# Shaping a minibinder for a small heat shock protein domain

A tryptophan on a loop marks this site on an SHSP domain-containing protein from Pentapetalae. The starting binder, 93 residues long, meets that loop with helices and lays an extended segment along the target's strands.

Target sequence: MLAEGDKQLDASVVDLGPPADWVKIRVRETKDCFEVYALVPGLLREEVQVQSDPAGRVVITGQPEQLDNPWGITPFKKVVNLPARIDPLQTSAVVSLHGRLFVRVPFEQ

Starting binder: GNNGGSARVRIRQVSDEELERNYGTKKEEDRKESLKILPERVELRAKTIDEARRLGRLAVKEIFPELLAKDPKKFDKIVELIVKRVEEKRRQQ

Predicted complex (target, then binder):
Amino acid sequence: MLAEGDKQLDASVVDLGPPADWVKIRVRETKDCFEVYALVPGLLREEVQVQSDPAGRVVITGQPEQLDNPWGITPFKKVVNLPARIDPLQTSAVVSLHGRLFVRVPFEQ
Amino acid sequence: GNNGGSARVRIRQVSDEELERNYGTKKEEDRKESLKILPERVELRAKTIDEARRLGRLAVKEIFPELLAKDPKKFDKIVELIVKRVEEKRRQQ
Repeated sequence: MLAEGDKQLDASVVDLGPPADWVKIRVRETKDCFEVYALVPGLLREEVQVQSDPAGRVVITGQPEQLDNPWGITPFKKVVNLPARIDPLQTSAVVSLHGRLFVRVPFEQ
Repeated sequence: GNNGGSARVRIRQVSDEELERNYGTKKEEDRKESLKILPERVELRAKTIDEARRLGRLAVKEIFPELLAKDPKKFDKIVELIVKRVEEKRRQQ
């Protein structure tokens, strides 16, 4: 796949608050959903929160319990603006122990 | 139900194997991406190169929990690459 440039219309991603450039986010569009993949190294499931709304906004919030963690991770809030309406009730997310977060975001019915 | 505006998405914890099976991503690629941020994050916290090495070791153990036992030379090499990049960043500031 080509390197990510800003022109793949997958998503606008912005920080609310201090920049968190270490949080890497990729967005893919499939036939029936968006897939939002985020690397949030060093964060446990309890330290990550995901919110979405029908207008296509997905907000990923990280809140490390230990601010002196080995990764040097600080709190962040990323807003991913998807280019279509979505179904928040069917949106789901999984995370692995190593900070690999995947959010499946079905289109609005 | 009525979920006007924003709704919280339930996050389920899964193994790396389940994640790869269900989403087609590769753990090795994700681990490489996570390694790319370590020099900057370690540099921001470490006051000395010895501390940078210590922090780097802790972070690499978290990314690759089996590596130190399976291949300690590779583990050490990764840590030293992180430390070397921290040294380079400090010289370029």

All structures and outcomes here are computed, and however plausible, none has been measured. Each variant is made from, and compared with, the best design so far. Changes always refer to the binder.

## 1. R41Q

R41, in helix 2, touches target W22 and hydrogen-bonds to the backbone of target G72. Can glutamine take its place?

The modelled interface deteriorates. Q41 makes no lasting target contact, probably because it lacks arginine's reach.

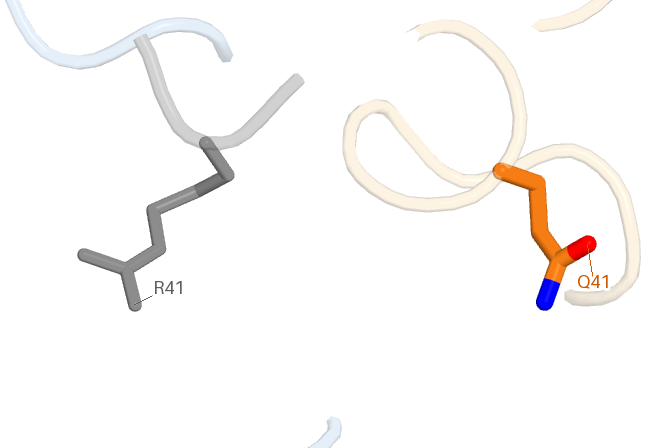
R41Q, with the old binder laid onto the new pose: the old side chain is gray, the new one orange, and target residues, blue in close-ups, are too distant to draw here. Here and below, any dashes link polar atoms that lie close in one sampled model; a bond that most other predictions lack is treated as absent in the text.

## 2. P39A

P39 sits in helix 2 without a stable target contact. Does alanine there matter?

The modelled interface improves, and P39A is carried forward. A39 also stays clear of the target, but binder S34 now meets target P41, and binder I37 meets target K24 and L39. Proline interrupts helical hydrogen bonding, so removing it may help the helix settle.

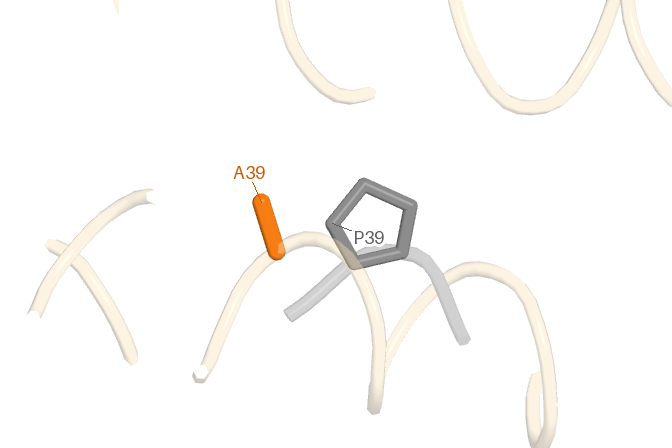
P39A, with no target residue near enough to draw.

## 3. R10E + V14A + E20D + A59R

R10 grazes target A93, strand residue V14 lies along target V94 and V95, E20 forms a salt bridge with target R100, and A59 in helix 3 touches target W71. What happens when all four change?

The modelled interface deteriorates sharply. Each new residue keeps its predecessor's partners, so the contacts do not explain the loss. Arginine may crowd the tryptophan, but no change is isolated.

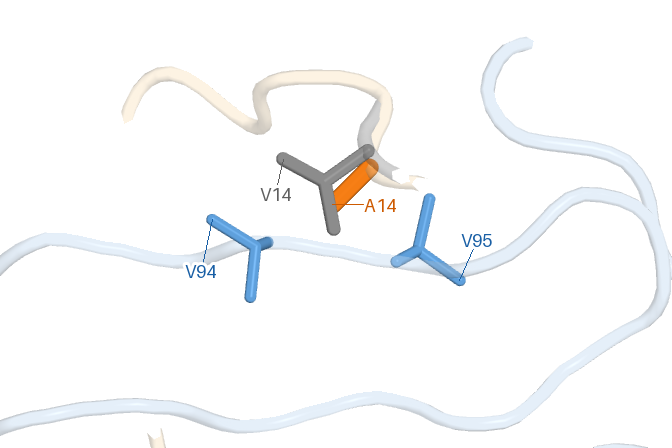
V14A beside target V94 and V95.

## 4. L38I + A59I

L38 in helix 2 rests against target P41 and W71, and A59 meets the same tryptophan. How does isoleucine fare at both positions?

A large deterioration of the modelled interface follows. I59 still touches target W71, but I38 loses its contacts and binder R41 loses a hydrogen bond to that tryptophan's backbone. Branching near the helix backbone, extra bulk, or both may disturb the fit.

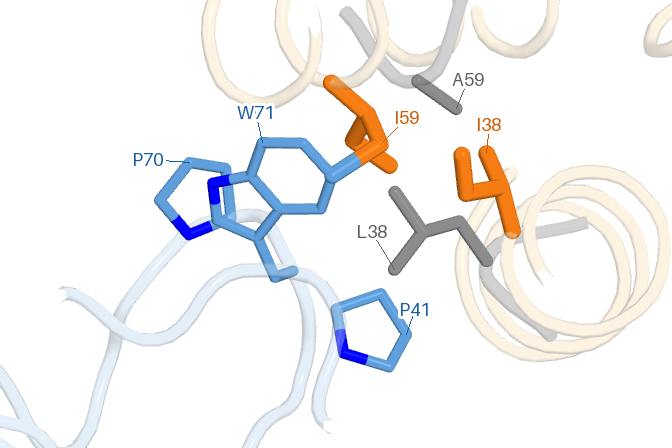
L38I and A59I with target P41, P70 and W71.

## 5. L19S + T48S

L19 in helix 1 leans on target R100, while loop residue T48 has no steady target partner. What do two serines do?

They improve the modelled interface, and both are kept. S19 only brushes target S96 and R100, and S48 remains uninvolved. Binder E20 loses its salt bridge and binder D30 loses its hold on target Y37, leaving the gain unexplained by contacts.

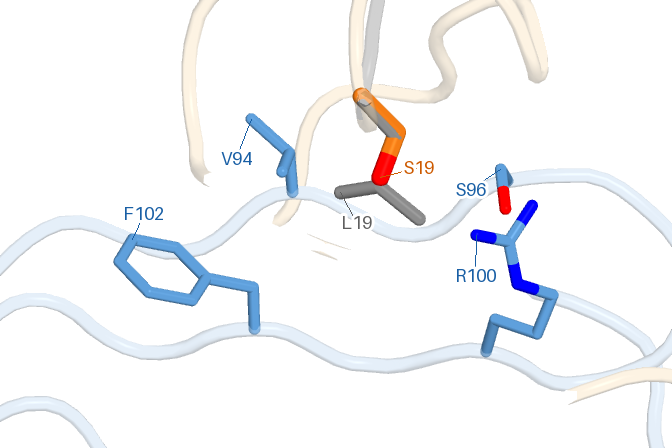
L19S with target V94, S96, R100 and F102.

## 6. R8M

R8, in the loop before the binder's strand, lies against target Q49. What does uncharged methionine do here?

The modelled interface holds about level, and R8 stays. M8 touches target Q49 and Q51, suggesting that a long side chain serves here with or without a charge.

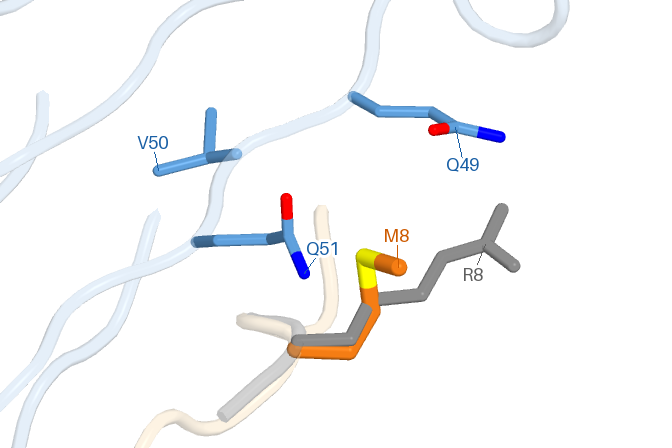
R8M beside target Q49, V50 and Q51.

## 7. R41E + I63R

R41 now touches target W71 and hydrogen-bonds to the target backbone at W71 and G72. I63 in helix 3 just reaches target P41 and H98. What follows from altering the charge at both?

The modelled interface deteriorates severely, and no reliable bound arrangement emerges. Glutamate cannot donate arginine's hydrogen bonds, which fits the R41Q result, though the charge at 63 may also contribute.

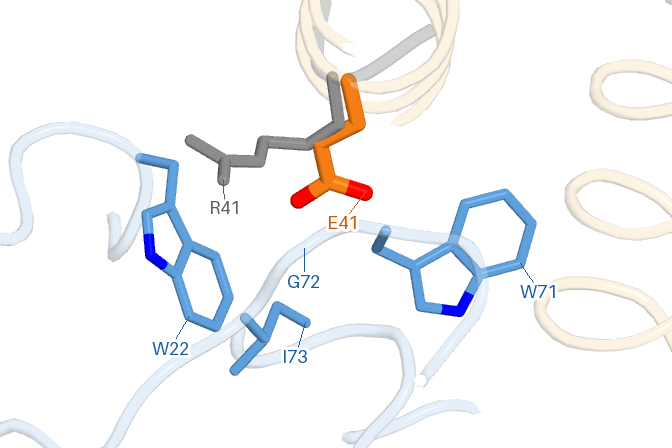
R41E laid onto the earlier design's pose, with target W22, W71, G72 and I73.

## 8. L38G + A59E

L38 contacts target P41 and W71, and A59 also adjoins that tryptophan. Can glycine and glutamate stand in?

The pair makes the modelled interface deteriorate greatly, leaving the binder's placement uncertain. Glycine removes a nonpolar side chain and can loosen a helix, while glutamate brings charge to a nonpolar contact. Either could be responsible.

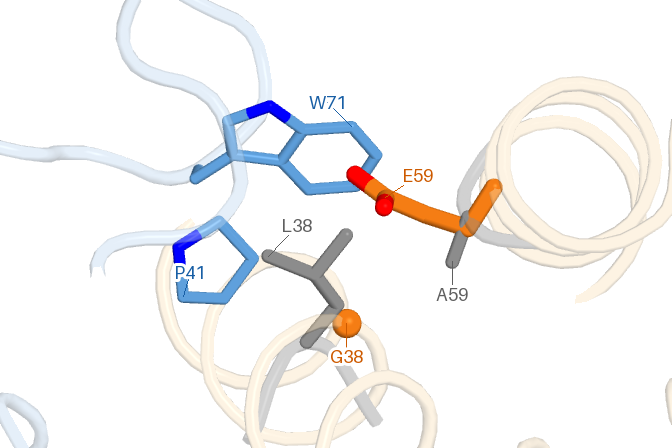
L38G and A59E laid onto the earlier design's pose, with target P41 and W71.

## 9. D30T + L38I + R45L + E62I

D30 touches target L39 and pairs with target R100, while L38 meets target P41 and W71. Binder R45 lies along the target loop from P70 to G72, hydrogen-bonding to its backbone, and E62's backbone bonds to target H98. How does this less charged combination do?

The modelled interface deteriorates steeply, with no dependable pose to inspect. Losing the salt bridge or the arginine's hydrogen bond is a plausible cause, as is L38I, shared with variant 4.

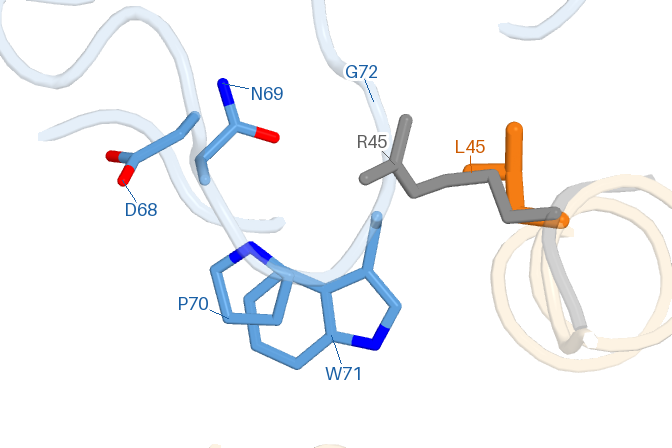
R45L with target D68, N69, P70, W71 and G72.

## 10. A7G + K27L

Loop residue A7 pairs its backbone with that of target S52, and K27 in helix 2 skims target R100. What comes of glycine and leucine?

An improved modelled interface results, and both changes go forward. G7 keeps the backbone bond, while L27 sits more fully against target R100. Added flexibility or contact with the arginine's hydrocarbon stem might help, but the two cannot be separated.

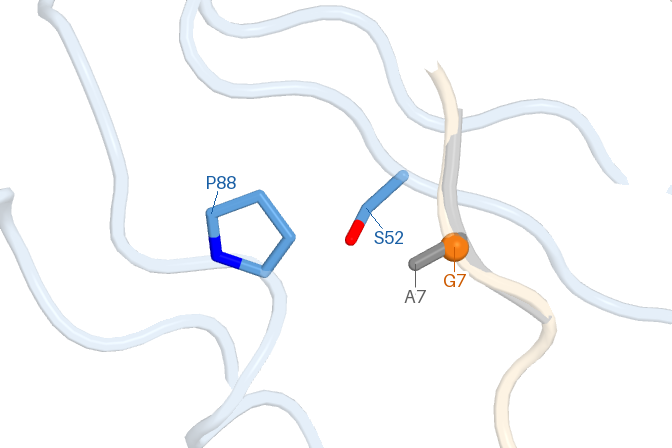
A7G near target S52 and P88.

## 11. R12K + G24T + L58F + I63L

Strand residue R12 makes backbone bonds to target A93 and V95 and touches target V94. G24 grazes target Y37, R100 and F102, L58 meets target W71, and I63 brushes target P41 and H98. What do these mostly conservative changes bring?

The modelled interface deteriorates markedly. This is despite T24 hydrogen-bonding to target R28, E35 and Y37, F58 adding target P70, and L63 settling against target H98. K12 keeps its backbone bonds but loses target V94. That loss or the new shape at 63 may outweigh the additions.

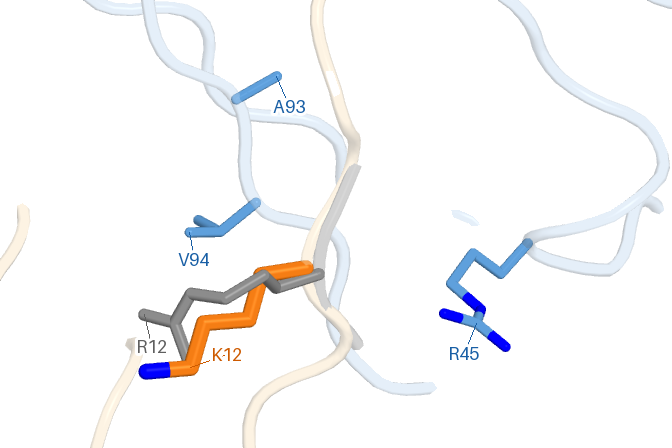
R12K with target R45, A93 and V94.

## 12. Y23L

Loop residue Y23 covers target V94 and F102, and its backbone bonds to target R100. How does leucine compare?

With leucine, the modelled interface deteriorates. L23 still touches target F102 but loses V94, and its backbone bonds to target Y37 instead. The aromatic ring probably spans this nonpolar patch better.

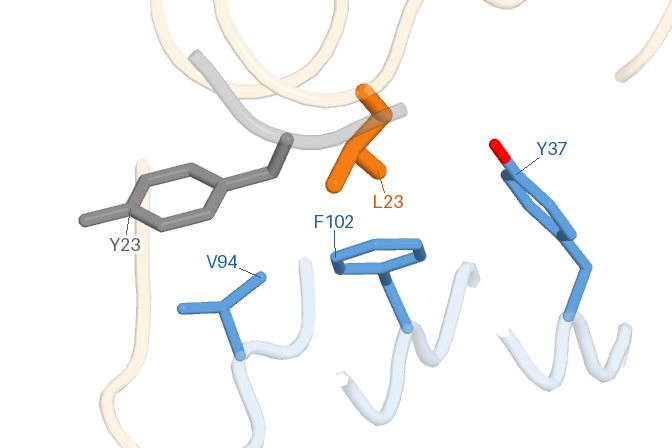
Y23L with target Y37, V94 and F102.

## 13. R10L + I11N

Just before the strand, R10 lightly contacts target A93, while I11 nestles among target residues including R45, V48, V50, V95 and L101. What if the first becomes nonpolar and the second polar?

The modelled interface deteriorates. L10 remains peripheral. N11 hydrogen-bonds to target R45 and the V48 backbone but loses partners including target V50 and L101. The new bonds likely fail to compensate for a poorly filled hydrophobic groove, although I11N is not tested alone.

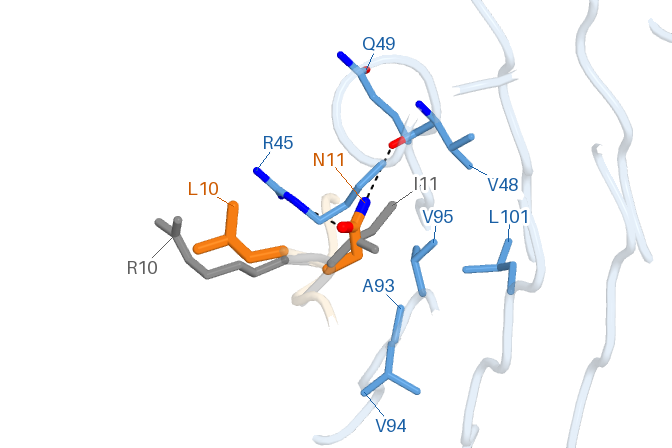
R10L and I11N with target R45, V48, Q49, A93, V94, V95 and L101.

## 14. I63M

I63 has only glancing contact with target P41 and H98. What does the longer methionine do?

The deterioration of the modelled interface is large, even though M63 reaches target P41, G42, W71 and I73. Contacts alone do not explain this. Since variants with leucine or arginine here also fare badly, isoleucine's shape may help position the binder's helices.

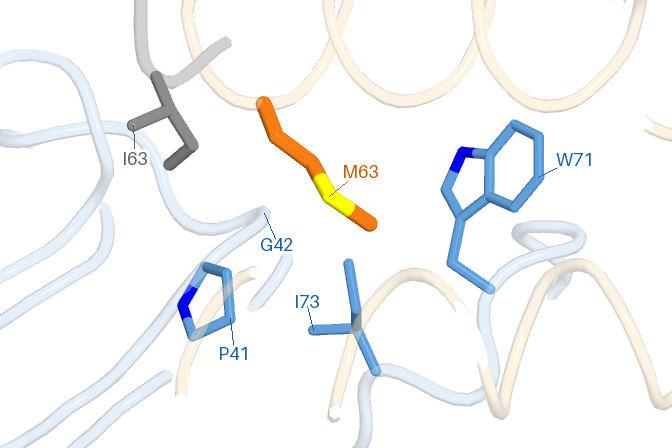
I63M, with the old binder laid onto the new pose, beside target P41, G42, W71 and I73.

## 15. K26R + L27A + F64Y + L81D

Loop residue K26 skims target R26 and R100, and L27 rests on target R100. F64 in a loop and L81 in helix 4 have no stable target contacts. How does this set fare?

The modelled interface improves, and all four are kept. Binder R26 forms a salt bridge with target D6, though it also lies against the like-charged target R26. A27 only grazes target R100, while Y64 and D81 stay off the interface. Binder V14 gains a hydrogen bond to the target backbone at L97, and binder D16 does so at L97 and H98. These bonds and the bridge may explain the gain, but no single change can be credited.

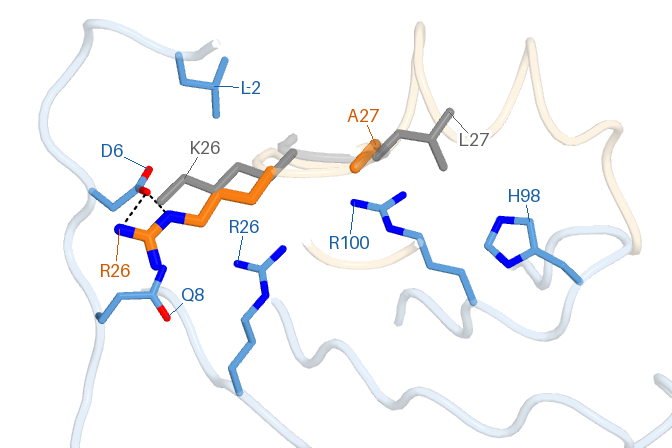
K26R and L27A with target L2, D6, Q8, R26, H98 and R100.

## 16. R12F + D16Y + I37L + I63L

R12 lies over target V94, and D16 bonds to the target backbone at L97 and H98. I37 meets target W22, K24 and P41, while I63 brushes target P41 and H98. What do two aromatics and two leucines bring?

The modelled interface deteriorates heavily. F12 keeps its strand pairing but loses target V94, and Y16 touches target H98 without the hydrogen bonds. L37 adds target L39, and L63 rests against target H98. The lost contacts may matter, as may replacing I63.

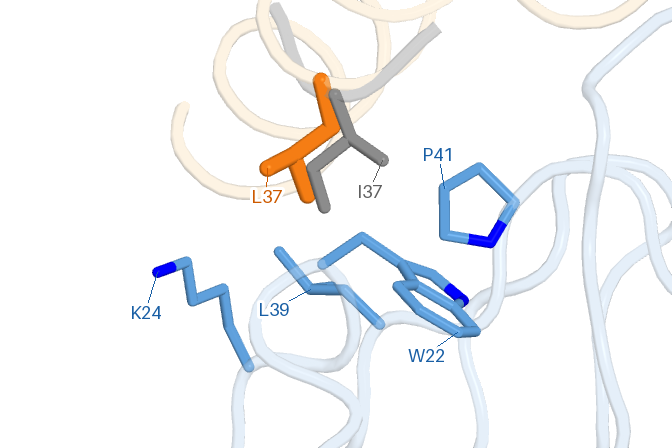
I37L with target W22, K24, L39 and P41.

## The resulting design

Variant 15 is the best overall, with a confidently modelled interface that is greatly improved over the start. It carries A7G + L19S + K26R + K27A + P39A + T48S + F64Y + L81D.

Final binder: GNNGGSGRVRIRQVSDEESERNYGTRAEEDRKESLKILAERVELRAKSIDEARRLGRLAVKEIYPELLAKDPKKFDKIVEDIVKRVEEKRRQQ

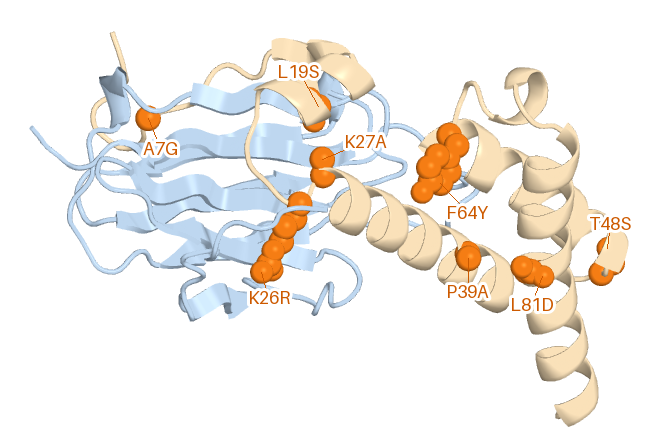
The final complex, with the target pale blue, the binder pale orange, and side chains that differ from the start as orange spheres.

## What this target wants

Along the target's strands, the predictions favor backbone pairing through binder positions 7, 9, 12 and 14, a hydrophobic side chain at 11 in the groove, and an aromatic at 23 across target V94 and F102. Around target W71, they favor binder leucine at 38, small alanine at 59, isoleucine at 63, and arginines at 41 and 45 that reach the loop's backbone. Helix 2 does better with alanine than proline at 39. In the best model, binder D30 also pairs with target R26 and R100, binder R26 pairs with target D6, and binder D16 bonds to the target's L97–H98 loop.

The evidence is most direct for binder positions 23, 39, 41 and 63, each changed alone. The other preferences rest on combined changes or modelled contacts. Overall, the predictions argue against shortening R41, replacing I63, making position 11 polar, or adding bulk or charge at 59, even when new contacts appear.